Interviewer: The target is acylphosphatase, with this sequence: MKSNEKTIMHATINVYGHVQGVSFRAYTRRKAQELDLKGYVKNLRDGTVLIEVEGPKDKIKQLYEWAKTSGSPASEVSGADISWSAQLKNYKIFQIELF

The starting minibinder is: SHHLNEAEKAALRVTLRRVLKAVVEMFEGKTPAEKKQIVREMAEQFLKKYGPENVPILLEVFAQDPEVFKLLREVLKEMQ

Folding the sequences together gives this model.
Amino acid sequence: MKSNEKTIMHATINVYGHVQGVSFRAYTRRKAQELDLKGYVKNLRDGTVLIEVEGPKDKIKQLYEWAKTSGSPASEVSGADISWSAQLKNYKIFQIELF
Amino acid sequence: SHHLNEAEKAALRVTLRRVLKAVVEMFEGKTPAEKKQIVREMAEQFLKKYGPENVPILLEVFAQDPEVFKLLREVLKEMQ
Repeated sequence: MKSNEKTIMHATINVYGHVQGVSFRAYTRRKAQELDLKGYVKNLRDGTVLIEVEGPKDKIKQLYEWAKTSGSPASEVSGADISWSAQLKNYKIFQIELF
Repeated sequence: SHHLNEAEKAALRVTLRRVLKAVVEMFEGKTPAEKKQIVREMAEQFLKKYGPENVPILLEVFAQDPEVFKLLREVLKEMQ
């Protein structure tokens, strides 16, 4: 059976390093919008950045690779994790989560 | 639907000062329409989490920044 990389997936991405106070969330939203992905990005109290995202698997992988290897210009990413979920939340936009 | 005691209100004010700083940072390089959209998205998130009964605390803290405050009042009026 031929797989379809256009299947909508949900993923959680955690980003570590010097990633807060460096516009990381704004650049993540911009990148996610360029990839037509939906979800949100949030600063966590432990200093990491959380991304919850839905879209085609190949586009989510592109966001993950960007977050892991590049990030925002002022950021210094030390690592990133990705995990997949069977449960879709059906996000309508990509949003910066402030609360 | 979101009753807060005095300790929770104090924690909310701390959170709101952090959020105000984030909103101001997001304003960098933005048009007036984009700034208003940033404030609208923030207000929608606030209402979802804290309910309309806590809007007075939001206004109290955001009054510290006249530009953001003006936009917040406009957005809240439109959302009624």

Every structure and outcome here is computed, and none reflects a measured affinity.

What does R18D do in the binder's first helix?

Designer: It is predicted to be harmless, but brings no gain. Neither side chain holds a steady contact with the target, so the starting design remains the current lead.

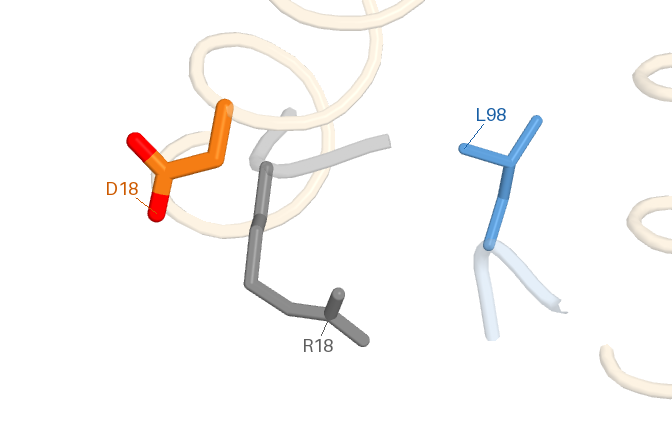
R18D near target L98, with the old side chain gray, the new one orange and target residues blue. Throughout, dashed lines are the polar contacts of just the one model drawn; a bond that most other predictions lack is treated as absent in the text.

Interviewer: What about M26P in the first helix, with E41I in the second?

Designer: The pair is computed to be unfavorable and is dropped. M26 grazed the target's I96 and L98, and E41 formed a salt bridge with its R29. The variant cannot be placed reliably. Proline may distort the helix, and isoleucine cannot pair with a charge, but their effects cannot be separated.

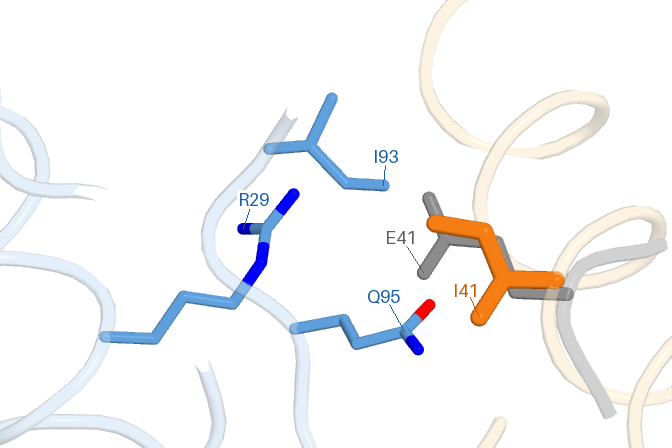
E41I with target R29, I93 and Q95.

Interviewer: And L16Q, in the first helix?

Designer: The modelled interaction gets much weaker. L16 rested against the target's F99, whereas the variant has no dependable binding position. A polar amide probably suits that aromatic ring less than leucine does.

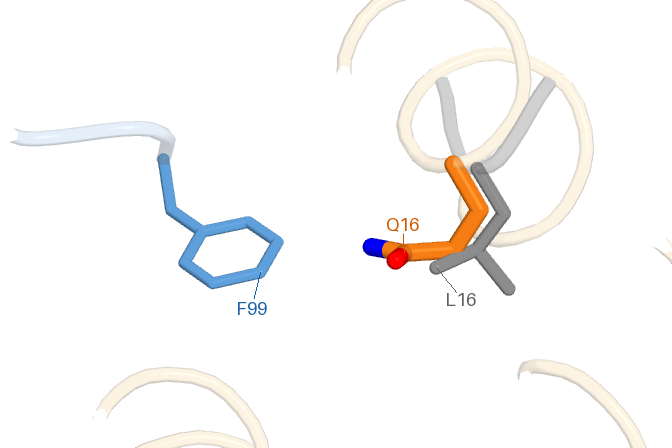
L16Q beside target F99.

Interviewer: How does T15F fare next door?

Designer: It gives a poorer predicted binder. T15 also lay against the target's F99, and with phenylalanine the docking becomes uncertain. The larger side chain may not fit.

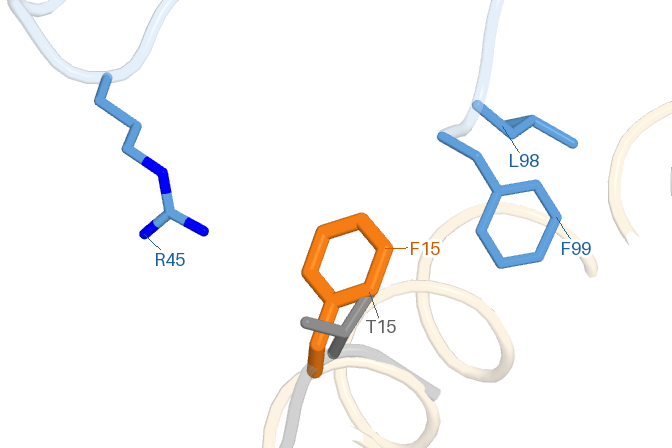
T15F laid onto the earlier design's pose, with target R45, L98 and F99.

Interviewer: What happens with A22D, further along that helix?

Designer: This swap is computed to be favorable and becomes the current lead. Alanine only brushed the target's R25 and L98. Aspartate forms a salt bridge with that arginine and packs against the leucine. The charge pairing plausibly outweighs a lost contact between the binder's K49 and the target's F99.

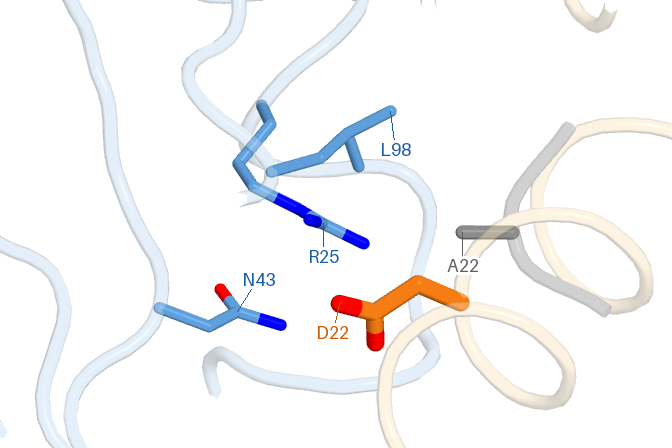
A22D with target R25, N43 and L98.

Interviewer: What does T15I do to that lead?

Designer: The modelled interaction is about the same, so threonine stays. Isoleucine, similarly branched near the backbone, keeps the contact with the target's F99.

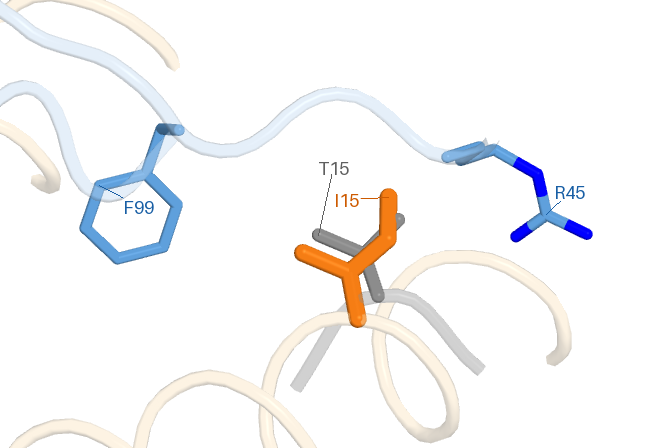
T15I with target R45 and F99.

Interviewer: And N54Q, in the third helix?

Designer: It is predicted to be neutral and is left out. Neither amide makes lasting contact with the target.

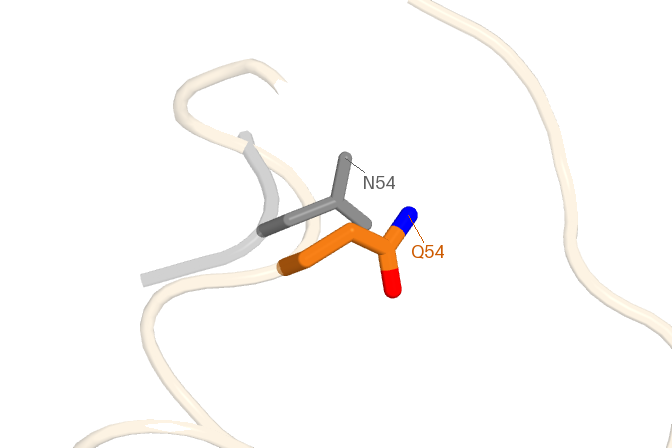
N54Q, with no target residue close enough to draw.

Interviewer: What about P52E in the same helix?

Designer: The modelled interaction hardly changes, and the current lead stands. Neither residue engages the target. Elsewhere, the binder's E25 gains packing with the target's G21 and a salt bridge with its R25, to no apparent benefit.

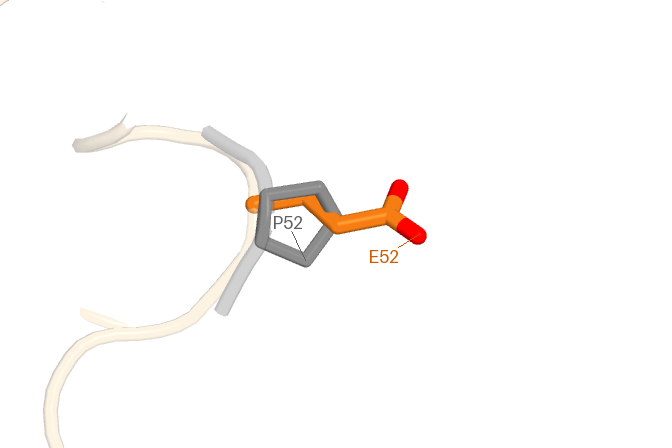
P52E, with no target residue within drawing range.

Interviewer: How does M26H do?

Designer: It is predicted to be harmful. Methionine lightly touched the target's R25, I96 and L98, while histidine packs against I96 alone. A flexible, nonpolar chain may suit this patch better than a polar ring, so M26 stays.

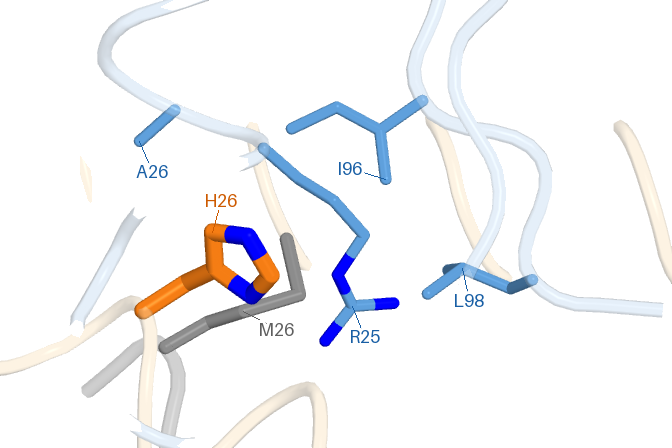
M26H with target R25, A26, I96 and L98.

Interviewer: And T15V?

Designer: That is predicted to be harmless, without displacing the current lead. Valine meets the target's F99 as threonine does, suggesting that the hydroxyl is dispensable.

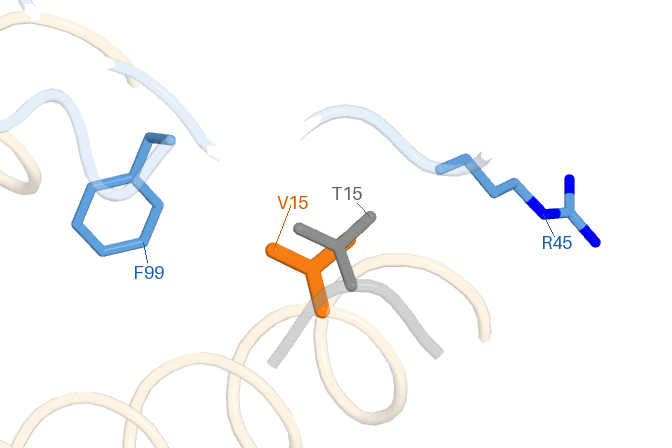
T15V beside target R45 and F99.

Interviewer: What comes of H3N, in the binder's opening loop, together with R18D?

Designer: This is a far better predicted binder, and it becomes the current lead. Position 3 has no steady contact before or after, and R18 had none either. In a shifted pose, D18 forms a salt bridge with the target's R25 and hydrogen bonds to its N43 and G21 backbone. The binder's K21 also bonds to that glycine's backbone, while D22 adds packing against the target's R25 and a bond to its A26 backbone.

R18D did nothing alone in the starting design, so it may need D22, with both acids sharing one arginine. This step cannot exclude a role for H3N.

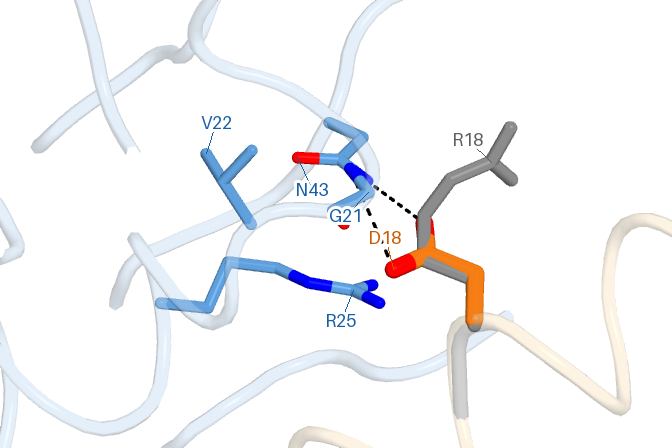
R18D with target G21, V22, R25 and N43, the old binder laid onto the new pose.

Interviewer: What about L16W with E41Q?

Designer: Together they are computed to be strongly unfavorable. L16 met the target's F99 and E41 paired with its R29, but the variant finds no convincing placement. Tryptophan may be too bulky, and glutamine lacks the charge. Either or both could be responsible.

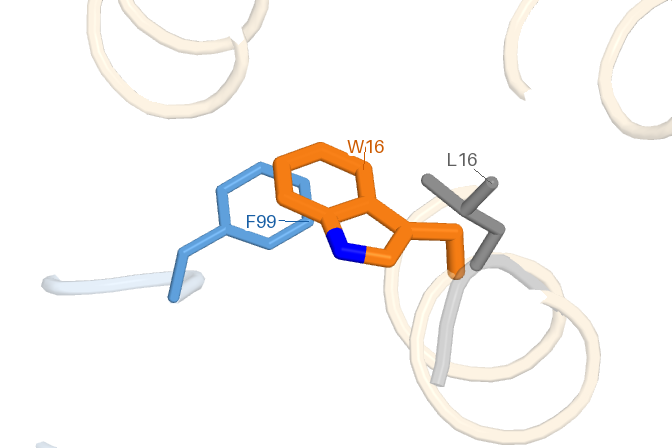
L16W laid onto the earlier design's pose, beside target F99.

Interviewer: And L4M, in the opening loop, with D18K?

Designer: The modelled interaction gets far weaker. Position 4 makes no steady contact either way. K18 keeps none of aspartate's links to the target's G21, R25 and N43. The pose shifts, and the contacts recently gained by the binder's K21 and D22 disappear. Losing the acid is the likelier cause, though the swaps come together.

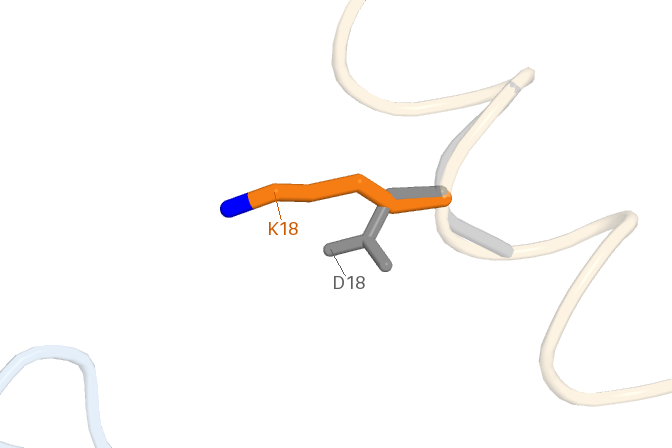
D18K with the old binder laid onto the new pose and no target residue near enough to draw.

Interviewer: What does Q45T do in the second helix?

Designer: It is predicted to be very harmful. Glutamine hydrogen bonded to the backbone of the target's I96 and L98 and packed against its F99. Threonine keeps only the packing, probably being too short for those bonds. The binder's D22 also loses contacts with the target's A26 and I96, and its K30 comes near the target's R29, another positive charge.

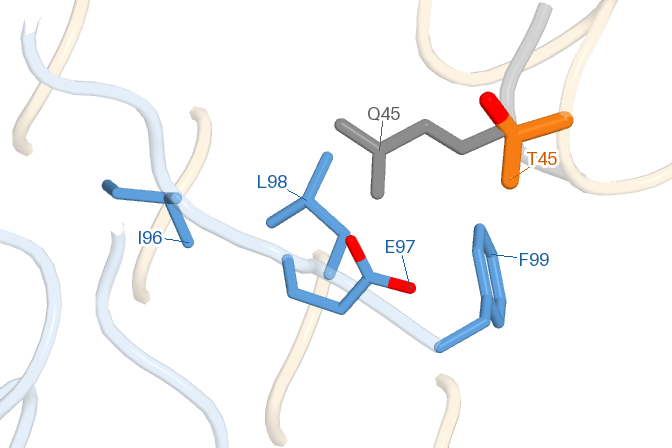
Q45T with target I96, E97, L98 and F99.

Interviewer: What if D18R restores the original arginine?

Designer: The result is a much poorer predicted binder. Arginine bonds to the backbone of the target's L98, but the links to its G21, R25 and N43 vanish, along with supporting contacts from the binder's K21 and D22. Since N3 is still present, this isolates D18 as important to the earlier gain. The aspartate stays.

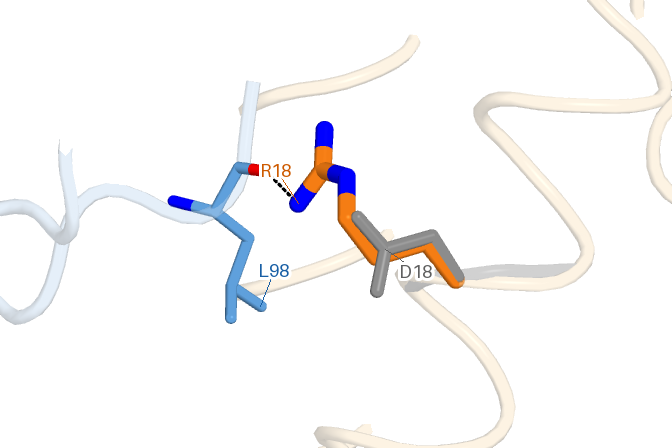
D18R near target L98, the old binder laid onto the new pose.

Interviewer: How about V23Y in the first helix, with Q45M?

Designer: That combination is computed to be highly unfavorable. V23 skimmed the target's L98, while tyrosine has no stable contact. M45 packs against the target's L98 and F99 but lacks glutamine's backbone bonds. The pose shifts and the binder's D18 loses its partners, although its E25 gains a bond to the target's S23 backbone. The result fits a need for Q45, but tyrosine may share the blame.

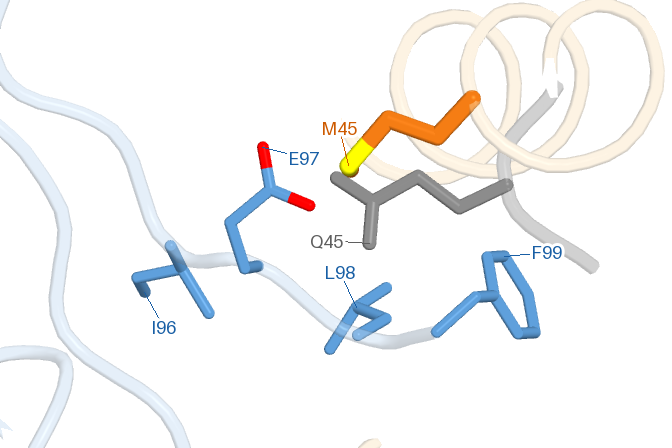
Q45M with target I96, E97, L98 and F99.

Interviewer: And E25A, in the first helix?

Designer: The modelled interaction gets stronger, making this the current lead. Glutamate packed against the target's S23, A26 and Y27, hydrogen bonded to Y27 and formed a salt bridge with its R30. Alanine keeps just the Y27 packing and a bond from its own backbone to R30, while the binder's K21 gains a backbone bond to the target's S23. The contacts do not clearly explain the gain, though a smaller residue may let the helix settle more comfortably.

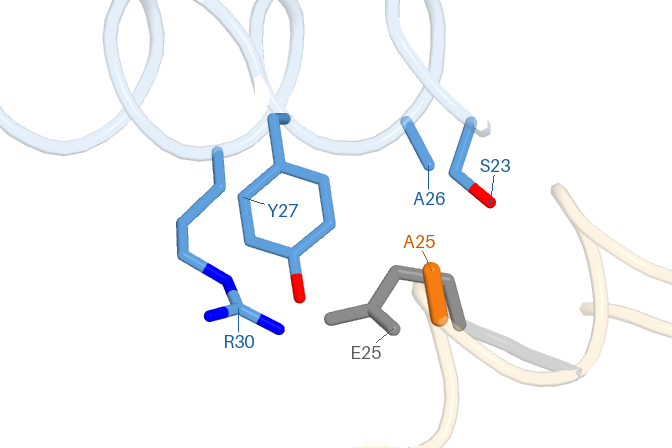
E25A with target S23, A26, Y27 and R30.

Interviewer: What does K49W do in the second helix?

Designer: It is predicted to be very harmful and is dropped. Lysine packs against the target's F99 in the current lead, and tryptophan does too, but the binder's D22 loses its packing with the target's I96 and L98. The bulky ring may disturb how the helices sit.

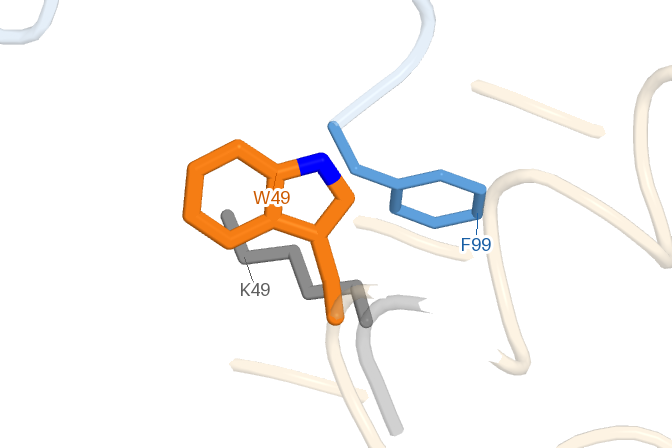
K49W beside target F99.

Interviewer: Which design comes out best overall?

Designer: The one carrying H3N, R18D, A22D and E25A, a far better predicted binder than the starting design. Its sequence is: SHNLNEAEKAALRVTLRDVLKDVVAMFEGKTPAEKKQIVREMAEQFLKKYGPENVPILLEVFAQDPEVFKLLREVLKEMQ

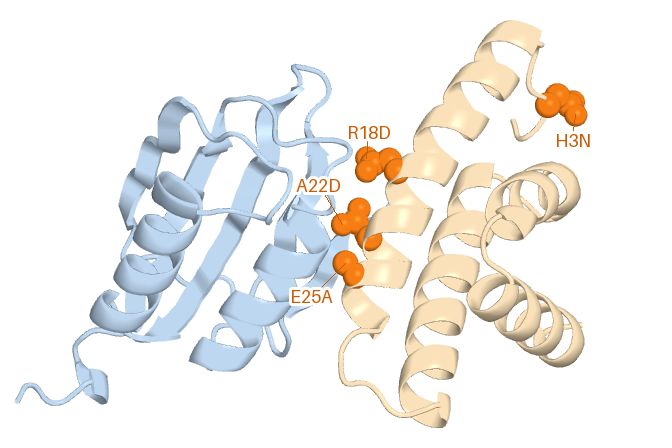
The final complex, with the target pale blue, the binder pale orange and side chains that differ from the start as orange spheres.

Interviewer: What does this target want from a binder?

Designer: The predictions favor a snug pocket for the target's F99, formed by the binder's T15, L16, V19, M42, Q45, F46, K49 and Y50. Position 15 accepts threonine, valine or isoleucine, and leucine suits position 16. Glutamine at 45 reaches the backbone of the target's I96 and L98, and methionine at 26 covers their side chains.

They also favor aspartates at binder positions 18 and 22 around the target's R25, and a small alanine at 25 against its Y27. The binder's E41 pairs with the target's R29, though its contribution is never isolated.

They disfavor bulky aromatics at binder positions 15 and 49, glutamine at 16, a positive charge at 18, histidine at 26 and a side chain at 45 that cannot make those backbone bonds.